User: The target is a DinB-like domain-containing protein from Cytophagales.

Target sequence: MKNSLIKQFDLTLDIRNNVLKSLEQEDILFKIPESFNNHILWNAGHLMATHQMLLYSFSGSKERLDADFIKKYAKGTIPEEGVNQNDLVYVKENLIASVNQAKQDYESGYFGAYKSLTTSFGTTLASVEDAVQYIVLHEAMHYGQIKMLEKLLI

Starting minibinder: QDGESYILKLKKDKEKMIIYVDLEGKKFILELDDDKVGVFVAQSDDAILVLVFNPKSNNLFVLFLKWGSNNIFEEDLDLEEEMEVKFKLN

Modelled complex:
Amino acid sequence: MKNSLIKQFDLTLDIRNNVLKSLEQEDILFKIPESFNNHILWNAGHLMATHQMLLYSFSGSKERLDADFIKKYAKGTIPEEGVNQNDLVYVKENLIASVNQAKQDYESGYFGAYKSLTTSFGTTLASVEDAVQYIVLHEAMHYGQIKMLEKLLI
Amino acid sequence: QDGESYILKLKKDKEKMIIYVDLEGKKFILELDDDKVGVFVAQSDDAILVLVFNPKSNNLFVLFLKWGSNNIFEEDLDLEEEMEVKFKLN
């Protein structure tokens, strides 16, 4: 694996570790403040869903996380009403583990031929490597939203 | 040596509803909304800047990361009319 790609996975892990810390404040995770359309738990789940779609779905590879979970937190969804403790447990268990699994899957040649896409930012992803780089941006953006949600709710 | 030190300069213009952003001489504008959280993202070949502004509380969250660095910079600020943020990455 190239050094740049290793660092990109490591930056995603750094972000995921900080998100995991935010999930310790369980009393605010499912609250949606007036200025937002979602909550902290949805943003954390959305990181996981998007990561699976961009690395696995678009490479013609079987996702490592539950298909129903990925669908629930995919782009364009809104949070379910109320608290979902099972989803919270699932996110806590897989937030870090799913990135480490993706590193292993990249190294083992698990990812197939990449189906090119253009992101909402106008960036064209034509390979798994392009997706790994874009994911760092996506993770940072949603981490910023999580931090602001914390500020609004604490 | 002079490594990974950065200066982020911020200037709020309430009349125009914008924040002027200067990161190491690169200039950006963050457009504001009276009642909605504003999210701004800028990227280069090797770095990402994320700013998240809450107009109700006047709080700005700053996140900066760089591909070659082993850590990220993050800071919650009470935004002043003019301010400087100095930080370092390894």

Reply: All structures and binding effects here are computed, and none has been checked by experiment.

User: The first variant changes the binder's Ile48 to His and Glu74 to Ser. Ile48 rests against target Val136 and Leu137, while Glu74 hydrogen-bonds to target Tyr143. What happens?

Reply: Predicted affinity is lower, so the starting design remains the incumbent. The model cannot place this variant reliably. A polar ring may suit the hydrophobic patch poorly, and serine may be too short to reach the tyrosine, but their effects cannot be separated.

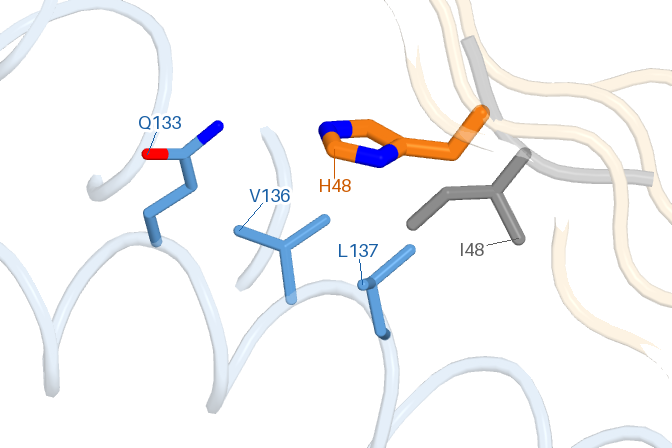
Ile48 to His near target Gln133, Val136 and Leu137, with the old side chain gray, the new one orange and target residues blue. These views use one predicted model apiece and draw its polar contacts as dashes; the text goes by what most predictions agree on, which may be fewer bonds.

User: What about Lys36 to Val with Glu74 to Met? Lys36 only grazes target Ser35, and Glu74 has its bond to target Tyr143.

Reply: This pair is computed to be unfavorable, again with no dependable binding position. Both variants give up the carboxylate at 74, which suggests its hydrogen bond matters, though neither isolates it.

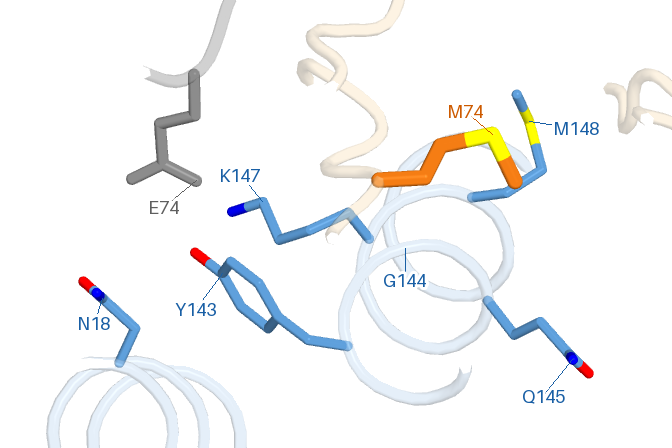
Glu74 to Met, laid onto the earlier design's pose, near target Tyr143, Gly144 and Lys147.

User: And Asn54 to His alone? The asparagine sits on a strand, touching target Met148.

Reply: Predicted affinity is much higher, making this the incumbent. His54 keeps that contact, adds target Phe36 and Leu152, and hydrogen-bonds to the backbone of target Glu34. The binder's Asp35 and Val37 also form backbone hydrogen bonds with target Ser35. The ring probably helps by bridging the target's helix and loop.

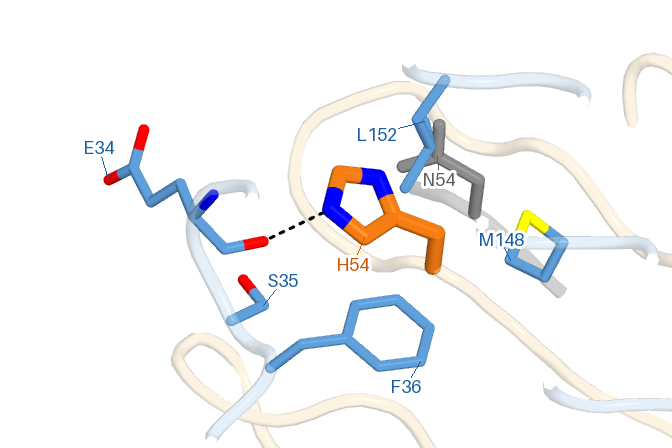
Asn54 to His among target Glu34, Ser35, Phe36, Met148 and Leu152.

User: Next come Gly68 to Glu and Asp76 to Thr. Gly68 lies in a loop without lasting target contact, and Asp76 brushes target Lys151.

Reply: The variant is more likely to bind, by the model, and both replacements carry forward. Thr76 settles against the lysine, while Glu68 stays clear of the target. The binder's Ser69 backbone also bonds to target Lys7, and its Phe61 reaches target Tyr143. Threonine's preference for strands could help, but neither replacement can take sole credit.

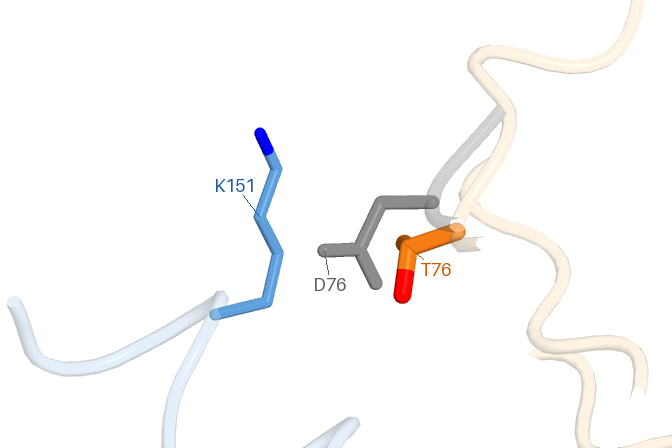
Asp76 to Thr beside target Lys151.

User: How does Asn70 to Asp fare, at a loop position that skims target Lys7?

Reply: Predicted affinity is about the same, so the incumbent stays. Asp70 still only skims the lysine, probably too loosely for the opposite charges to matter.

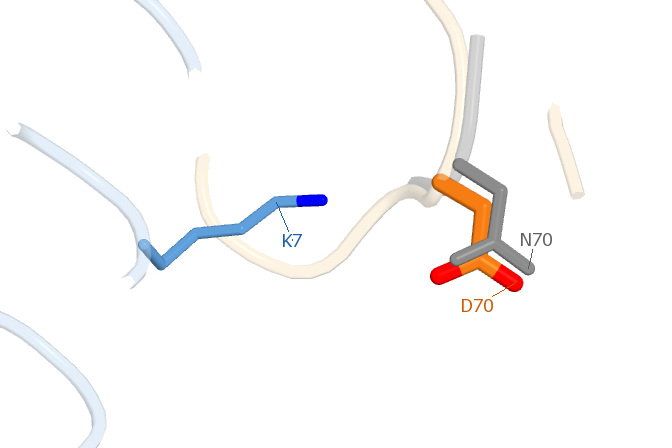
Asn70 to Asp near target Lys7.

User: Now take Val41 to Ala, Gln43 to Glu, Leu60 to Ile and Leu63 to Met. On the target, Val41 touches Leu137 and Met141, Gln43 touches Leu137, Leu60 grazes Met148, and Leu63 covers Ala140 and Tyr143.

Reply: The set is computed to be neutral and is not kept. Ala41 and Met63 retain the old contacts and add target Phe121 and Ile15, respectively. Glu43 loosens its contact, and Ile60 remains marginal. These sites may be tolerant, or gains and losses may cancel.

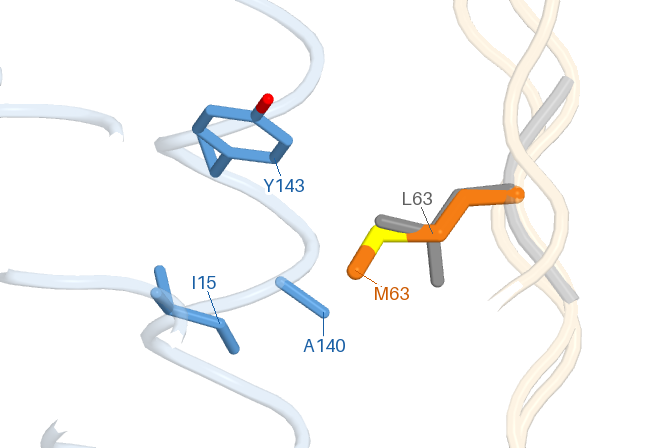
Leu63 to Met with target Ile15, Ala140 and Tyr143.

User: What of Val39 to Tyr and Ile72 to Leu? Val39 lies against target Met141 and Gln145, and Ile72 against target Leu11.

Reply: Binding is less likely, by the model, so the incumbent holds. Tyr39 touches only the methionine, and Leu72 loses steady contact. The binder's Val52, Phe61 and Leu63 also lose touch with target Gln145, Tyr143 and Ala140, respectively. The bulky tyrosine may prop the sheet away from the helix, although Leu72 could contribute too.

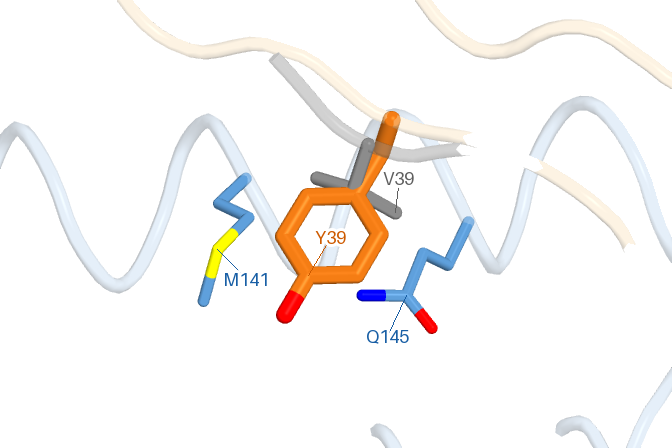
Val39 to Tyr beside target Met141 and Gln145.

User: Another variant combines Val41 to Gly, His54 to Glu, Asn59 to Leu and Trp67 to Met. On the target, Val41 meets Leu137 and Met141, and His54 bridges Glu34 and Phe36 to Met148 and Leu152. Asn59 touches Met148 and Lys151, while Trp67 spans Gln8, Leu11, Gln133 and Val136.

Reply: Together they are computed to be favorable and give a new incumbent. Glu54 hydrogen-bonds to target Ser35 while keeping target Met148 and Leu152. Leu59 has the same partners as the asparagine, Gly41 makes only faint contact, and Met67 retains target Gln8 and Leu11. The binder's Lys36 now bonds to the target's Glu34 backbone and Asn37, though its Asp35 loses the bond to target Ser35.

Leucine plausibly suits methionine and the hydrocarbon part of lysine, and the rearranged loop bonds may help, but no single cause is established.

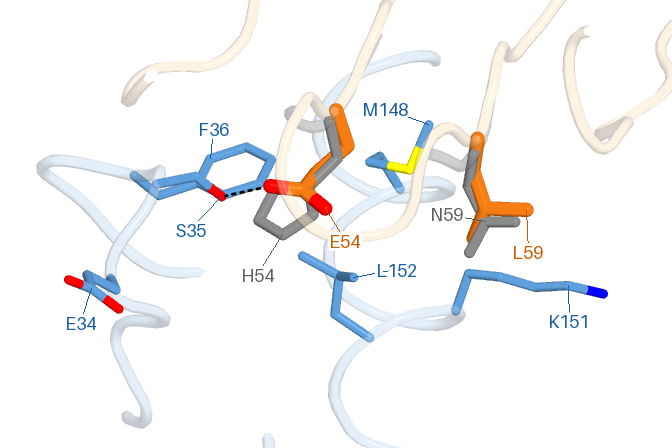
His54 to Glu and Asn59 to Leu near target Ser35, Met148, Lys151 and Leu152.

User: Suppose we change Asp35 to Thr and Glu54 to Asp. Asp35 brushes target Glu34 and Ser35, and Glu54 bonds to that serine while touching target Met148 and Leu152.

Reply: Predicted affinity hardly moves, and neither is adopted. Thr35 stays peripheral. Asp54 lies less closely against the serine but preserves the hydrogen bond and both hydrophobic contacts, which may be enough.

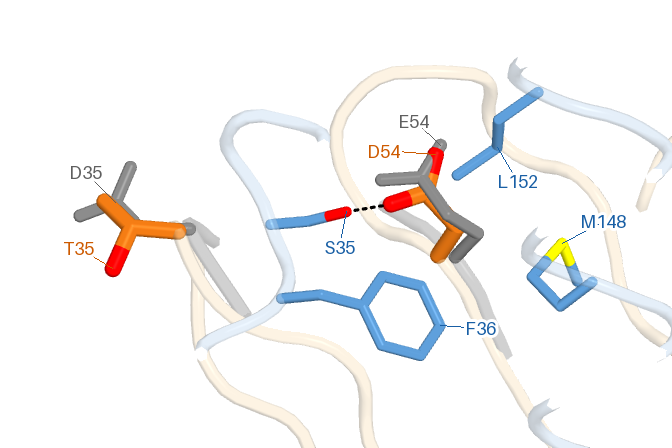
Glu54 to Asp and Asp35 to Thr near target Ser35, Phe36, Met148 and Leu152.

User: How about Phe28 to Glu, Asp45 to Glu, Leu59 to Lys and Asn70 to Ser? Phe28 and Asn70 have no lasting target contact, Asp45 grazes target Gln133, and Leu59 rests on target Met148 and Lys151.

Reply: The variant is about as likely to bind, by the model, and the incumbent remains. Lys59 keeps the methionine but loses the target lysine, perhaps through charge repulsion. The other three remain marginal or out of contact. Leucine at 59 therefore seems dispensable.

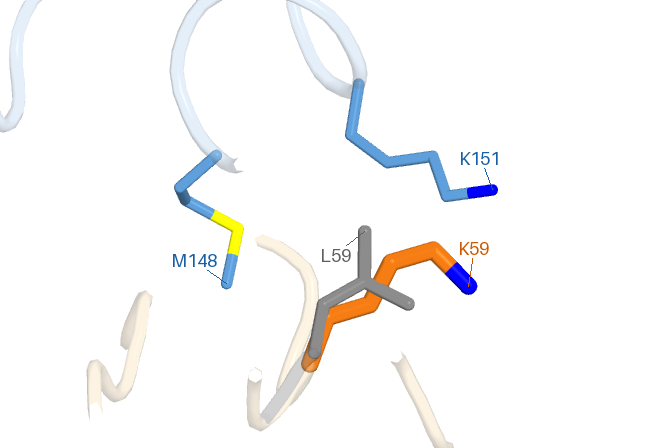
Leu59 to Lys near target Met148 and Lys151.

User: And Ala42 to Ser with Ser69 to Gly? Ala42 just reaches target Leu137, while Ser69 now has no steady partner on the target.

Reply: These are computed to be neutral and are left out. Neither position gains a contact, and both probably lie too far toward the margins to matter.

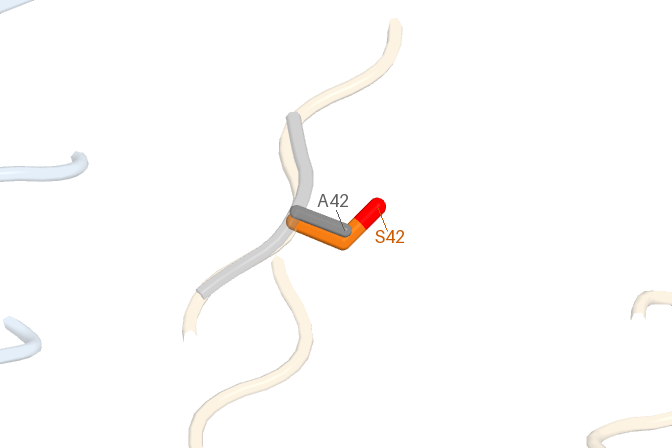
Ala42 to Ser, with no target residue close enough to be drawn.

User: Consider Gln43 to Met and Met67 to Gln. Gln43 now bonds to the backbone of target Gln133 and touches target Leu137, while Met67 meets target Gln8 and Leu11.

Reply: Predicted affinity is essentially unchanged, so the incumbent stands. Met43 keeps both neighbors without the hydrogen bond, and Gln67 keeps only the leucine. Neither lost interaction appears critical.

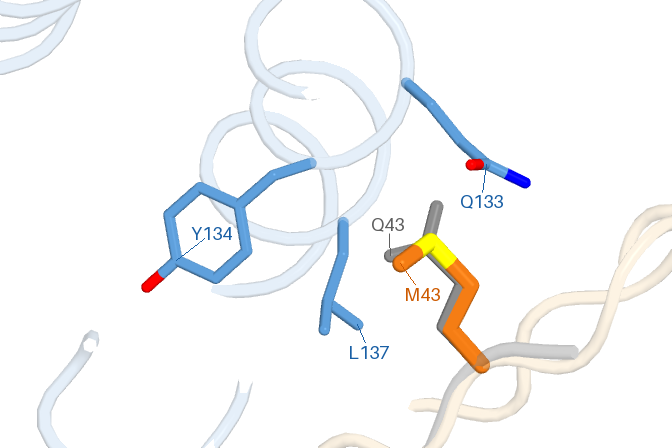
Gln43 to Met near target Gln133, Tyr134 and Leu137.

User: What does Glu54 to Asp do by itself, given the glutamate's contacts with target Ser35, Met148 and Leu152?

Reply: It is computed to make no real difference and is not retained. Asp54 again bonds to the serine and touches both hydrophobic residues. Since aspartate is about the size of the original asparagine, length alone seems not to govern this site.

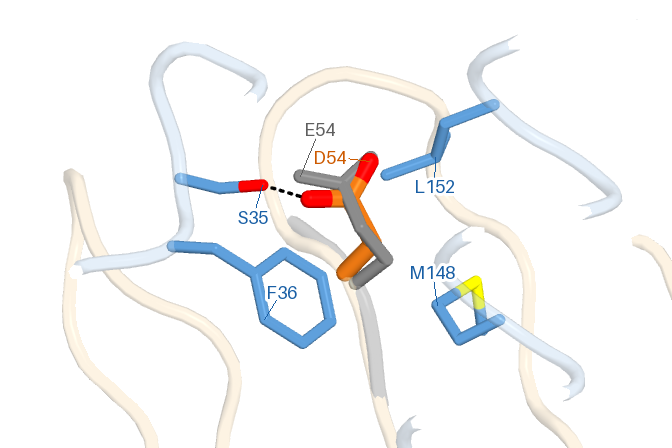
Glu54 to Asp among target Ser35, Phe36, Met148 and Leu152.

User: And Asp35 to Gln, where the aspartate lightly touches target Glu34 and Ser35?

Reply: Binding is no more or less likely, by the model, and the incumbent is kept. Gln35 makes the same light contacts. As with threonine, removing a negative charge near the target's glutamate brings no benefit, probably because the side chain is hardly engaged.

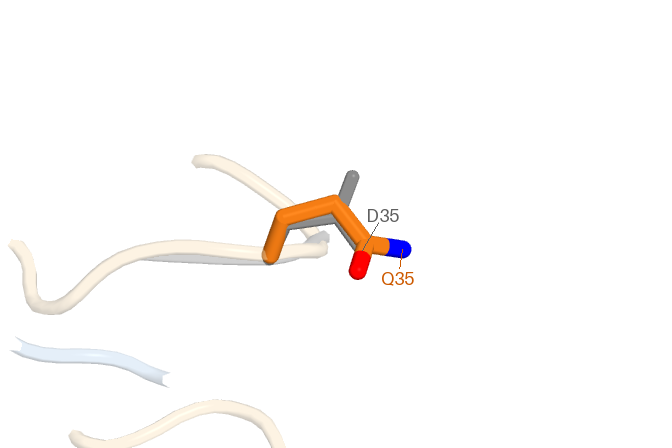
Asp35 to Gln, with no target residue near enough to be shown.

User: What about Glu54 to Ile and Leu59 to Phe? Glu54 links target Ser35 with Met148 and Leu152, and Leu59 touches target Met148 and Lys151.

Reply: Predicted affinity stays level, so the incumbent is unchanged. Ile54 trades target Ser35 for Phe36, and Phe59 trades target Met148 for Leu152. The binder's Lys36 loses its bond to target Glu34, but its Lys56 forms a salt bridge there, and its Asp35 backbone bonds to target Ser35. One way of holding the loop apparently substitutes for another.

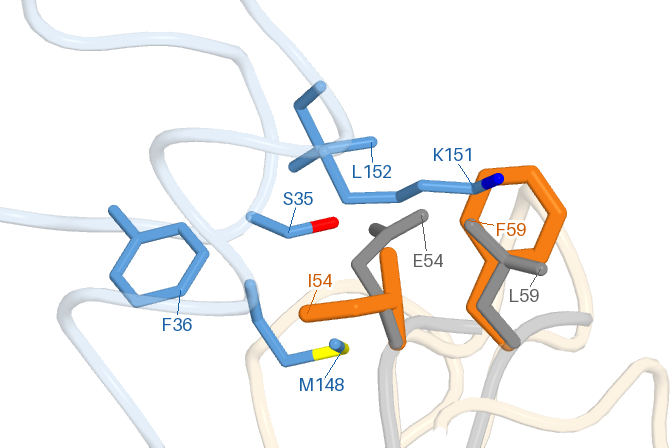
Glu54 to Ile and Leu59 to Phe near target Ser35, Phe36, Met148, Lys151 and Leu152.

User: Which design is best overall, and what does this target want?

Reply: The best carries Val41 to Gly, Asn54 to Glu, Asn59 to Leu, Trp67 to Met, Gly68 to Glu and Asp76 to Thr. Its predicted affinity is much higher than the starting design's, and its interface is modeled with confidence.

Its sequence is: QDGESYILKLKKDKEKMIIYVDLEGKKFILELDDDKVGVFGAQSDDAILVLVFEPKSNLLFVLFLKMESNNIFEETLDLEEEMEVKFKLN

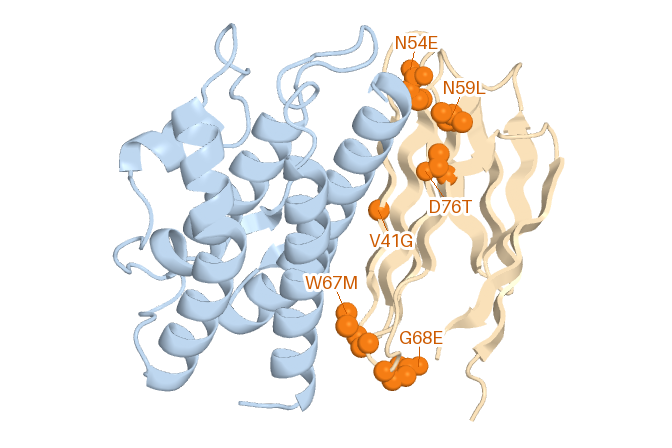
The final complex, with the target pale blue, the binder pale orange and side chains that differ from the start as orange spheres.

The predictions favor a hydrophobic sheet laid along the target's helix from Val136 to Met148, built from the binder's Val39, Ile48, Val50, Val52, Phe61 and Leu63. At its edges, they favor Glu74 bonding to target Tyr143, Thr76 against target Lys151, and Leu65 and Met67 on target Leu11.

The clearest predicted gain comes at binder position 54, from a side chain that touches target Met148 and Leu152 while engaging the Glu34 to Phe36 loop. Histidine, glutamate, aspartate and isoleucine each manage this in the variants where they appear, and the binder's Lys36 and Val37 add hydrogen bonds to that loop. Binder positions 35, 41, 43, 59, 67 and 70 look permissive.

The predictions argue against a bulky ring at 39, a polar residue at 48, and giving up Glu74 or Ile72, though each warning rests on paired replacements.